Sequence changes in a nanobody directed against a DUF86-containing protein

A helical tyrosine, with hydrophobic neighbours on one side and acidic ones on the other, marked the binding site studied here. The target was a DUF86-containing protein from a mine drainage metagenome, possibly a single domain of it, and the binder was a nanobody. All structures were modelled, and the effect of each mutation was inferred by computation rather than measured.

Target sequence: MTTESERDARRIDDMLDVLRDLREHLRIGWEAFSRDRDTQKIVAYDLMILGEAAGKLSKRTQKANPSIPWDDIVEYRNDLIHEYQRIDLEGTWDFVTQKLPALERRLRRARVAPTRPD

Starting nanobody sequence: QVQLVESGGGPVEAGGSLRLSCAASGRTSSIRAMAWFRQAPGKEREFLSVLNLRRDRTSIADSVKGRFTMSRDPAKITVYLQMNGLKPEDTAVYYCAASSDIFVLRNPFPDYYDDWGQGTQVTVSS

Computed backbone of the complex, before any changes:
Amino acid sequence: MTTESERDARRIDDMLDVLRDLREHLRIGWEAFSRDRDTQKIVAYDLMILGEAAGKLSKRTQKANPSIPWDDIVEYRNDLIHEYQRIDLEGTWDFVTQKLPALERRLRRARVAPTRPD
Amino acid sequence: QVQLVESGGGPVEAGGSLRLSCAASGRTSSIRAMAWFRQAPGKEREFLSVLNLRRDRTSIADSVKGRFTMSRDPAKITVYLQMNGLKPEDTAVYYCAASSDIFVLRNPFPDYYDDWGQGTQVTVSS
């Protein structure tokens, strides 16, 4: 049987994989990304996966890592369902190039020490 | 670079109302959300409200829900905080903040806000 801790670890790994994939997809640069609708769709799908994995994390793990905006990541997936064809290209680019490393570090920290006594 | 200027603070009697405004200038095209925080003496900055500019959606902290309302001017990058039923506990410096992050629909964490105003003092007398 898979424990809650093991399921949360897997979900965090899924999020980390998505972040790696996002970085890889945007290596083509802003000009190429802004013109390539197939890449834009793949990136939108990646952001939806990120939100789904965040939403399936236990509340215990989310509370132990309060510097990660779990609710906002989940809600962003919900917004993309309604507007997936008009993803925020500049915001996504800025996230991947400027903000992603901090989120990745916070997720890796959550991965190594998922729960601890208060 | 984004500049934020708050206005509308001042003294007010308990039970009264104030409307704060915050005007953004500079490189405003990168702004995804604008928020209100406050800081009472000796306390941490407290999140009050955020408006996501792309979705035109607001989130209000539970502590002020029902009394405070956030809105925007649709013609420019200006946001407002309408504060009703003011209490002495609302005495604080009120700060406007802006973020370029995509994860700022309900995000209460100061670290996610890139630009901050100088603040405007609200003083509620009993």
């Amino acid at each position: 049987m898979t424990t809650e801790s093991e399921r949360d670890a897997r979900r965090i790994d899924d999020m980390l994989d998505v972040l790696r994939d996002l970085r890889e997809h945007l290596r083509i640069g802003w000009e190429a990304f802004s013109r390539d609708r197939d890449t834009q769709k793949i990136v939108a799908y990646d952001l939806m996966i990120l939100g789904e994995a965040a939403g399936k994390l236990s509340k215990r793990t989310q509370k132990a890592n309060p510097s990660i905006p779990w609710d906002d990541i989940v809600e962003y997936r919900n917004d993309l369902i309604h507007e997936y064809q008009r993803i925020d290209l500049e915001g996504t680019w800025d996230f991947v190039t400027q903000k992603l490393p901090a989120l990745e570090r916070r997720l890796r920290r959550a991965r190594v020490a998922p729960t601890r006594p208060d | 670079q984004v500049q934020l200027v708050e206005s509308g603070g001042g003294p007010v009697e308990a039970g009264g109302s104030l409307r704060l405004s915050c005007a953004a200038s500079g490189r405003t095209s990168s702004i995804r959300a604008m928020a209100w925080f406050r800081q009472a003496p000796g306390k941490e900055r407290e999140f009050l409200s955020v408006l996501n500019l792309r979705r035109d959606r607001t989130s209000i902290a539970d502590s002020v829900k029902g009394r405070f309302t956030m809105s925007r001017d649709p013609a420019k990058i200006t946001v407002y905080l309408q504060m009703n039923g003011l209490k002495p506990e609302d005495t604080a410096v009120y700060y406007c903040a802006a973020s370029s992050d995509i994860f700022v629909l309900r995000n209460p964490f100061p670290d996610y806000y890139d630009d901050w105003g100088q603040g405007t003092q609200v003083t509620v007398s009993s």

Residues were numbered sequentially along each chain, not by an antibody scheme. In the starting model, I102 and F103 of the binder's CDR3 rested against that tyrosine, target Y76, and against target F95. Arginines from CDR1 and CDR2 paired with the target's D79, E83 and D88, and the CDR3 backbone hydrogen-bonded to target D72. Each trial mutated the best design so far, termed the template, and was compared with it.

Trial 1. The I102->V variant was predicted to associate with the target less readily than the template. In CDR3, I102 had packed against target Y76, G91 and F95, whereas the variant could not be placed on the target with confidence. Valine keeps the branched shape of isoleucine but is one carbon shorter, and it probably filled this hydrophobic surface less completely. I102 was retained.

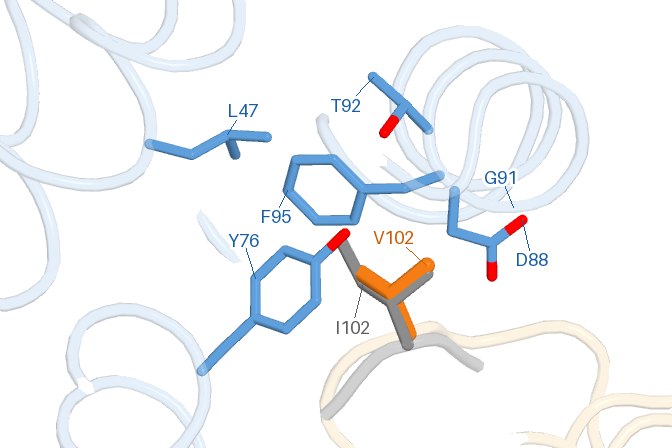
The I102->V site with target Y76, G91 and F95, showing the old side chain in gray, the new one in orange and target residues in blue. Here and below, any dashes link polar atoms that lie close in one sampled model; the description keeps to bonds found in a majority of the models.

Trial 2. L105->P, also in CDR3, was flagged as a predicted gain in affinity. The leucine had lain against target E75 and made a backbone hydrogen bond to D72; the proline instead packed on target P69. The CDR2 contacts shifted too: binder N52 gained a hydrogen bond to target D72, and binder R54 left its packing against D88 to lie on Y76 and pair with D79. Binder R32 and R55 lost their packing on target D88 and D79, respectively. Proline restricts the backbone and may have held CDR3 in a shape that seated both loops better. This variant became the template.

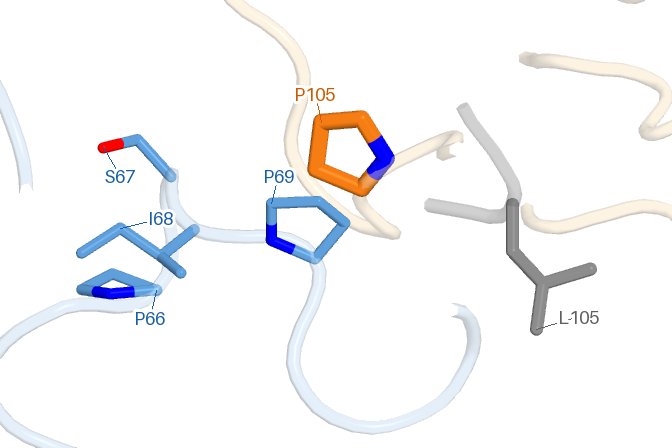
The L105->P site with target P66, S67, I68 and P69, the earlier binder being superimposed on the new pose.

Trial 3. The main point about D114->N, near the end of CDR3, was that it weakened the modelled interaction. The aspartate had formed a salt bridge with target K99, and the asparagine replaced this with hydrogen bonds to Q98 and K99. Binder R27 also gained a salt bridge to target E90, and binder Y112 a backbone hydrogen bond to K99. These additions evidently did not compensate, which suggested that a negative charge near the lysine was worth more than a neutral amide of similar size. The template was unchanged.

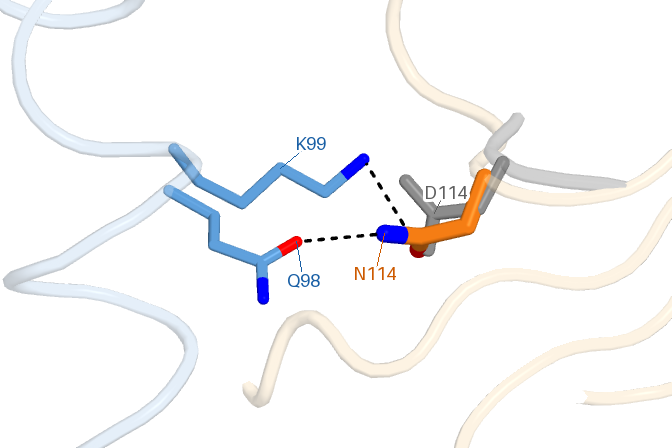
The D114->N site with target Q98 and K99.

Trial 4. Were the binder to take on R55->N/I102->N, the expected result would be a large loss of binding. In the template, R55 of CDR2 formed salt bridges with target D72, E75 and D79, while I102 covered Y76, G91 and F95. No reliable pose emerged for the double mutant. One mutation shortened and neutralised a side chain facing an acidic patch, and the other put a polar amide against a hydrophobic surface. Either could have been responsible, and neither was kept.

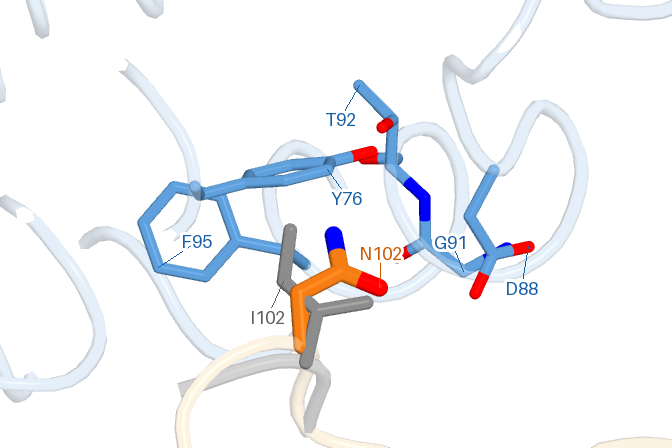
The I102->N site with target Y76, G91 and F95, the variant being superimposed on the template's pose.

Trial 5. The F103->M variant was predicted to associate far less readily than the template. F103 of CDR3 had sat among target L50, P69, I73, Y76 and F95, and with methionine the binding mode became uncertain. Methionine is hydrophobic but flexible and lacks a flat ring, so the pocket appeared to select for shape as well as nonpolar character. F103 was retained.

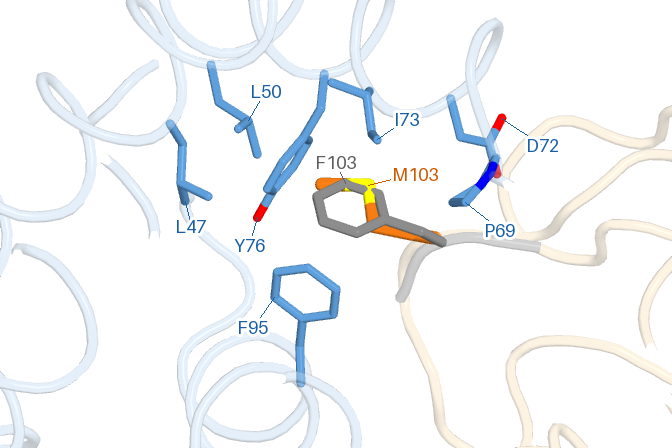
The F103->M site with target L50, P69, I73, Y76 and F95.

Trial 6. S29->G, in CDR1, was flagged as probably neutral for predicted affinity. Neither the serine nor the glycine made a persistent contact with the target. Removing the small side chain therefore cost no evident interaction, and any added loop flexibility seemed to matter little. The template kept S29.

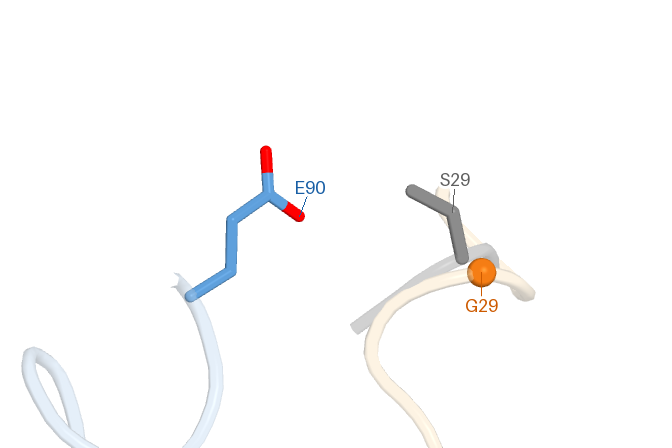
The S29->G site with target E90.

Trial 7. The main point about R54->S/Y112->E was that it weakened the computed interaction. R54 of CDR2 had packed on target Y76 and paired with D79, and the serine maintained no contact in its place. In CDR3, Y112 had only grazed target K99, whereas the glutamate lay against target R106 and formed a salt bridge with it. Binder S100 also gained a hydrogen bond to target D94. Losing the arginine plausibly outweighed the new charge pair, although the two effects were not separated. Both mutations were discarded.

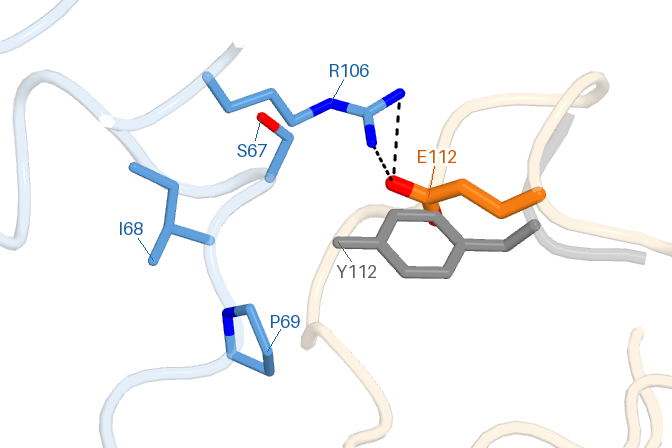
The Y112->E site with target S67, P69 and R106.

Trial 8. Were the binder to take on R55->V, a large loss of binding would be predicted. The arginine had lain along target E75 and formed salt bridges with D72, E75 and D79, while the valine only brushed D79. This mutation showed that a change at position 55 could be costly by itself. A short, branched side chain probably could not reach across the acidic helix face, and it offered no polar group in compensation. The template was unchanged.

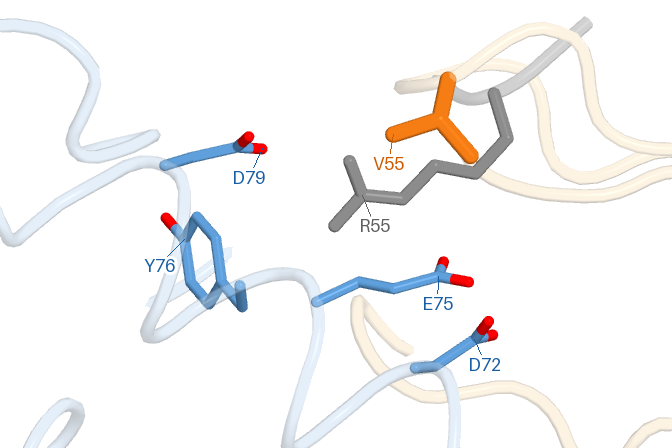
The R55->V site with target D72, E75, Y76 and D79.

Trial 9. The F103->Y variant was predicted to associate much less readily than the template. The phenylalanine's contacts with target L50, P69, I73, Y76 and F95 gave way to a model with no dependable pose. Tyrosine adds only a hydroxyl, but in a close-fitting nonpolar pocket that group would need both extra room and a hydrogen-bonding partner. Together with the methionine result, this pointed to a preference for an unsubstituted aromatic ring. F103 again stayed.

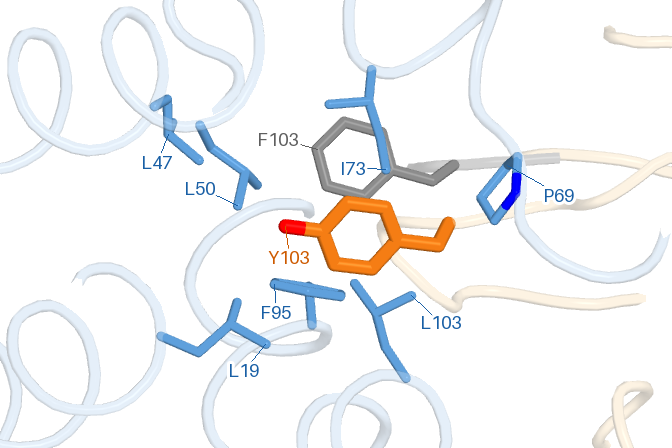
The F103->Y site with target L47, L50, I73 and F95, the variant being superimposed on the template's pose.

Trial 10. R32->S, in CDR1, was flagged as a large predicted loss of affinity. R32 had formed a salt bridge with D88 in a target loop, and the serine variant could not be confidently positioned. Serine has neither the charge nor the length to make that pairing, which seemed to anchor this edge of the interface. R32 was retained.

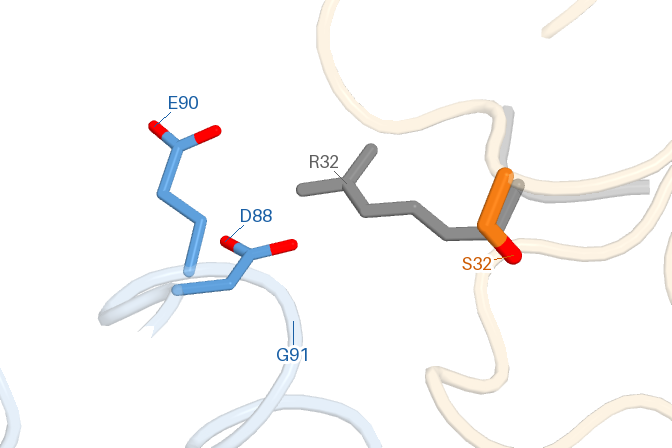
The R32->S site with target D88, E90 and G91.

Trial 11. The main point about R55->Y/D101->Y was that it strengthened the modelled interaction. In CDR2, Y55 gave up the arginine's salt bridges and packed against target E75 and D79. In CDR3, Y101 packed on target K99, as the aspartate had, but offered a broad ring to the lysine's aliphatic stem. Binder S100 gained a hydrogen bond to K99, and binder F103 lost contact with target L50. Neither tyrosine could be credited alone. Set beside the valine result, however, the outcome suggested that position 55 needed reach and surface area more than a positive charge. The double mutant became the template.

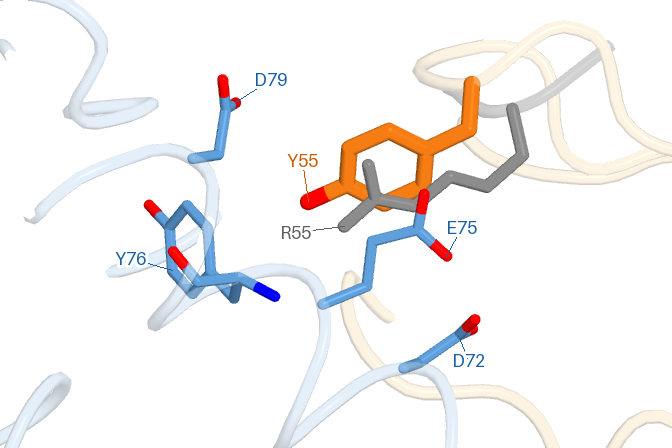
The R55->Y site with target D72, E75, Y76 and D79.

Trial 12. Were the binder to take on R32->H, the computed result would be a loss of binding. Histidine still reached target D88, but through a hydrogen bond instead of a salt bridge. Elsewhere, binder Y55 and Y101 gained hydrogen bonds to target D79 and Q98, respectively, and binder I102 met D88, while the bond from binder S100 to K99 disappeared. Histidine is shorter than arginine and mostly uncharged at neutral pH. As with serine, the missing charge pair was the likely cause, and R32 was kept.

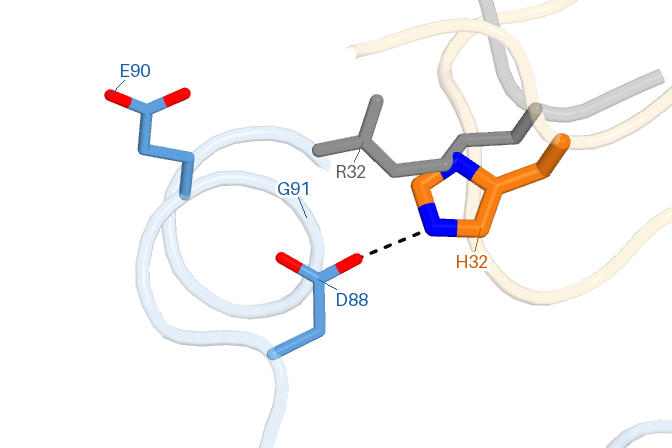
The R32->H site with target D88, E90 and G91.

Trial 13. The R57->Y/D111->N variant was predicted to associate far less readily than the template. R57 of CDR2 had formed salt bridges with target D72 and E75, and D111 of CDR3 had paired with target R106. The binder now adopted a different pose, with Y57 against target D94, F95, Q98 and K99 and with N111 making no lasting contact. Removing complementary charges from two loops may have undermined the original orientation, though the share of each mutation was unknown. Neither was carried forward.

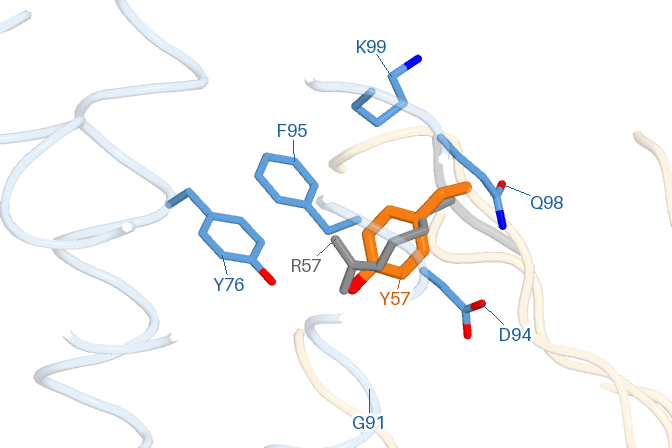
The R57->Y site with target D94, F95, Q98 and K99, the earlier binder being superimposed on the new pose.

Trial 14. N52->L, in CDR2, was flagged as a large predicted loss of affinity. The asparagine had hydrogen-bonded to target D72, which the leucine scarcely reached. Binder F103 regained target L50, but binder R54 lost its hydrogen bond to the backbone of target R86, and binder S100 and P105 lost their contacts with K99 and S67, respectively. Leucine is similar in size to asparagine but cannot donate a side-chain hydrogen bond, and placing it beside a carboxylate probably disturbed the wider fit. N52 was retained.

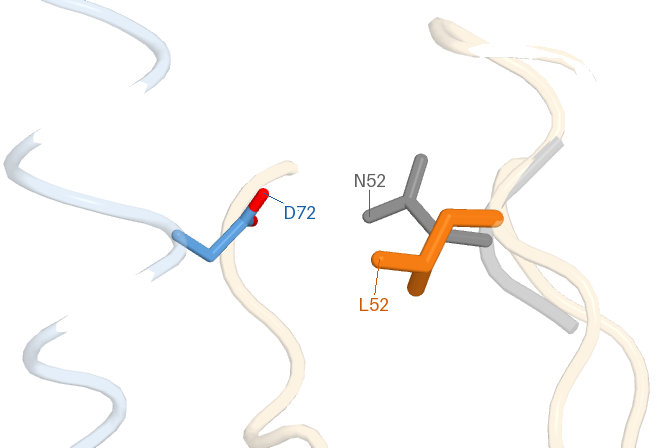
The N52->L site with target D72.

Trial 15. The main point about N107->G, in CDR3, was that it greatly strengthened the predicted interaction. N107 had made a backbone hydrogen bond to target D72 in the starting design, but it had no stable target contact in the template, and the glycine had none either. The contacts thus did not explain the gain. Glycine permits backbone angles that other residues disfavor and may have relieved strain in the loop. This variant became the template.

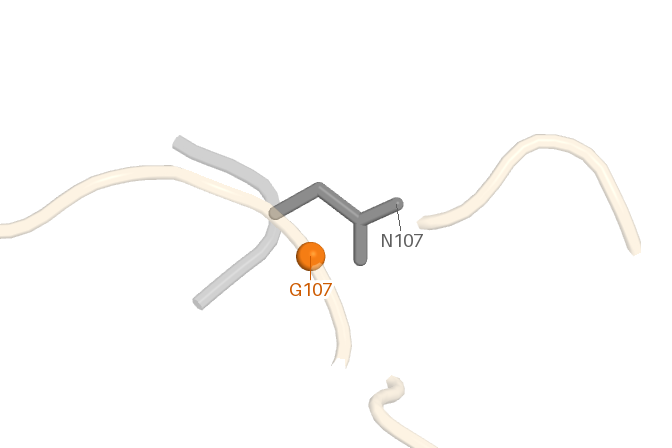
The N107->G site, with no target residue near enough to be drawn.

The best design overall was that of trial 15, which carried R55->Y/D101->Y/L105->P/N107->G. It was predicted to bind far better than the starting nanobody, and its interface was modelled with confidence.

Final nanobody sequence: QVQLVESGGGPVEAGGSLRLSCAASGRTSSIRAMAWFRQAPGKEREFLSVLNLRYDRTSIADSVKGRFTMSRDPAKITVYLQMNGLKPEDTAVYYCAASSYIFVPRGPFPDYYDDWGQGTQVTVSS

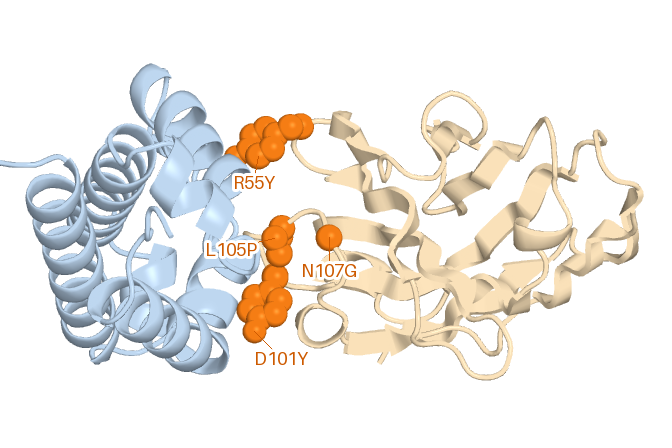
The whole final complex, with the target in pale blue, the binder in pale orange and the side chains that differ from the start as orange spheres.

Against this target, the predictions favored a closely fitted hydrophobic core in CDR3: isoleucine at binder position 102 on target Y76, G91 and F95, and phenylalanine at 103 among P69, D72, I73, Y76 and F95. Proline at 105, resting on target S67 and P69, and glycine at 107 were also favored, possibly through loop shape. Binder F109 and Y112 extended the contact to target P66, S67 and R106.

Around this core, the models favored partners for the target's acidic residues: arginine at binder position 32 for D88 and a hydrogen-bond donor, asparagine, at 52 for D72. Arginines at 54, for D79, and 57, for D72 and E75, also appeared useful, although each was replaced only in a double mutant. Position 55 suited a large side chain spanning target E75 and D79, and tyrosine there was favored together with tyrosine at 101, which packed on target K99. The predictions argued against shortening I102, altering the ring of F103, or placing a short side chain at 55 or a nonpolar one at 52. They also argued against removing the charge of R32 or D114, even when new hydrogen bonds appeared in exchange.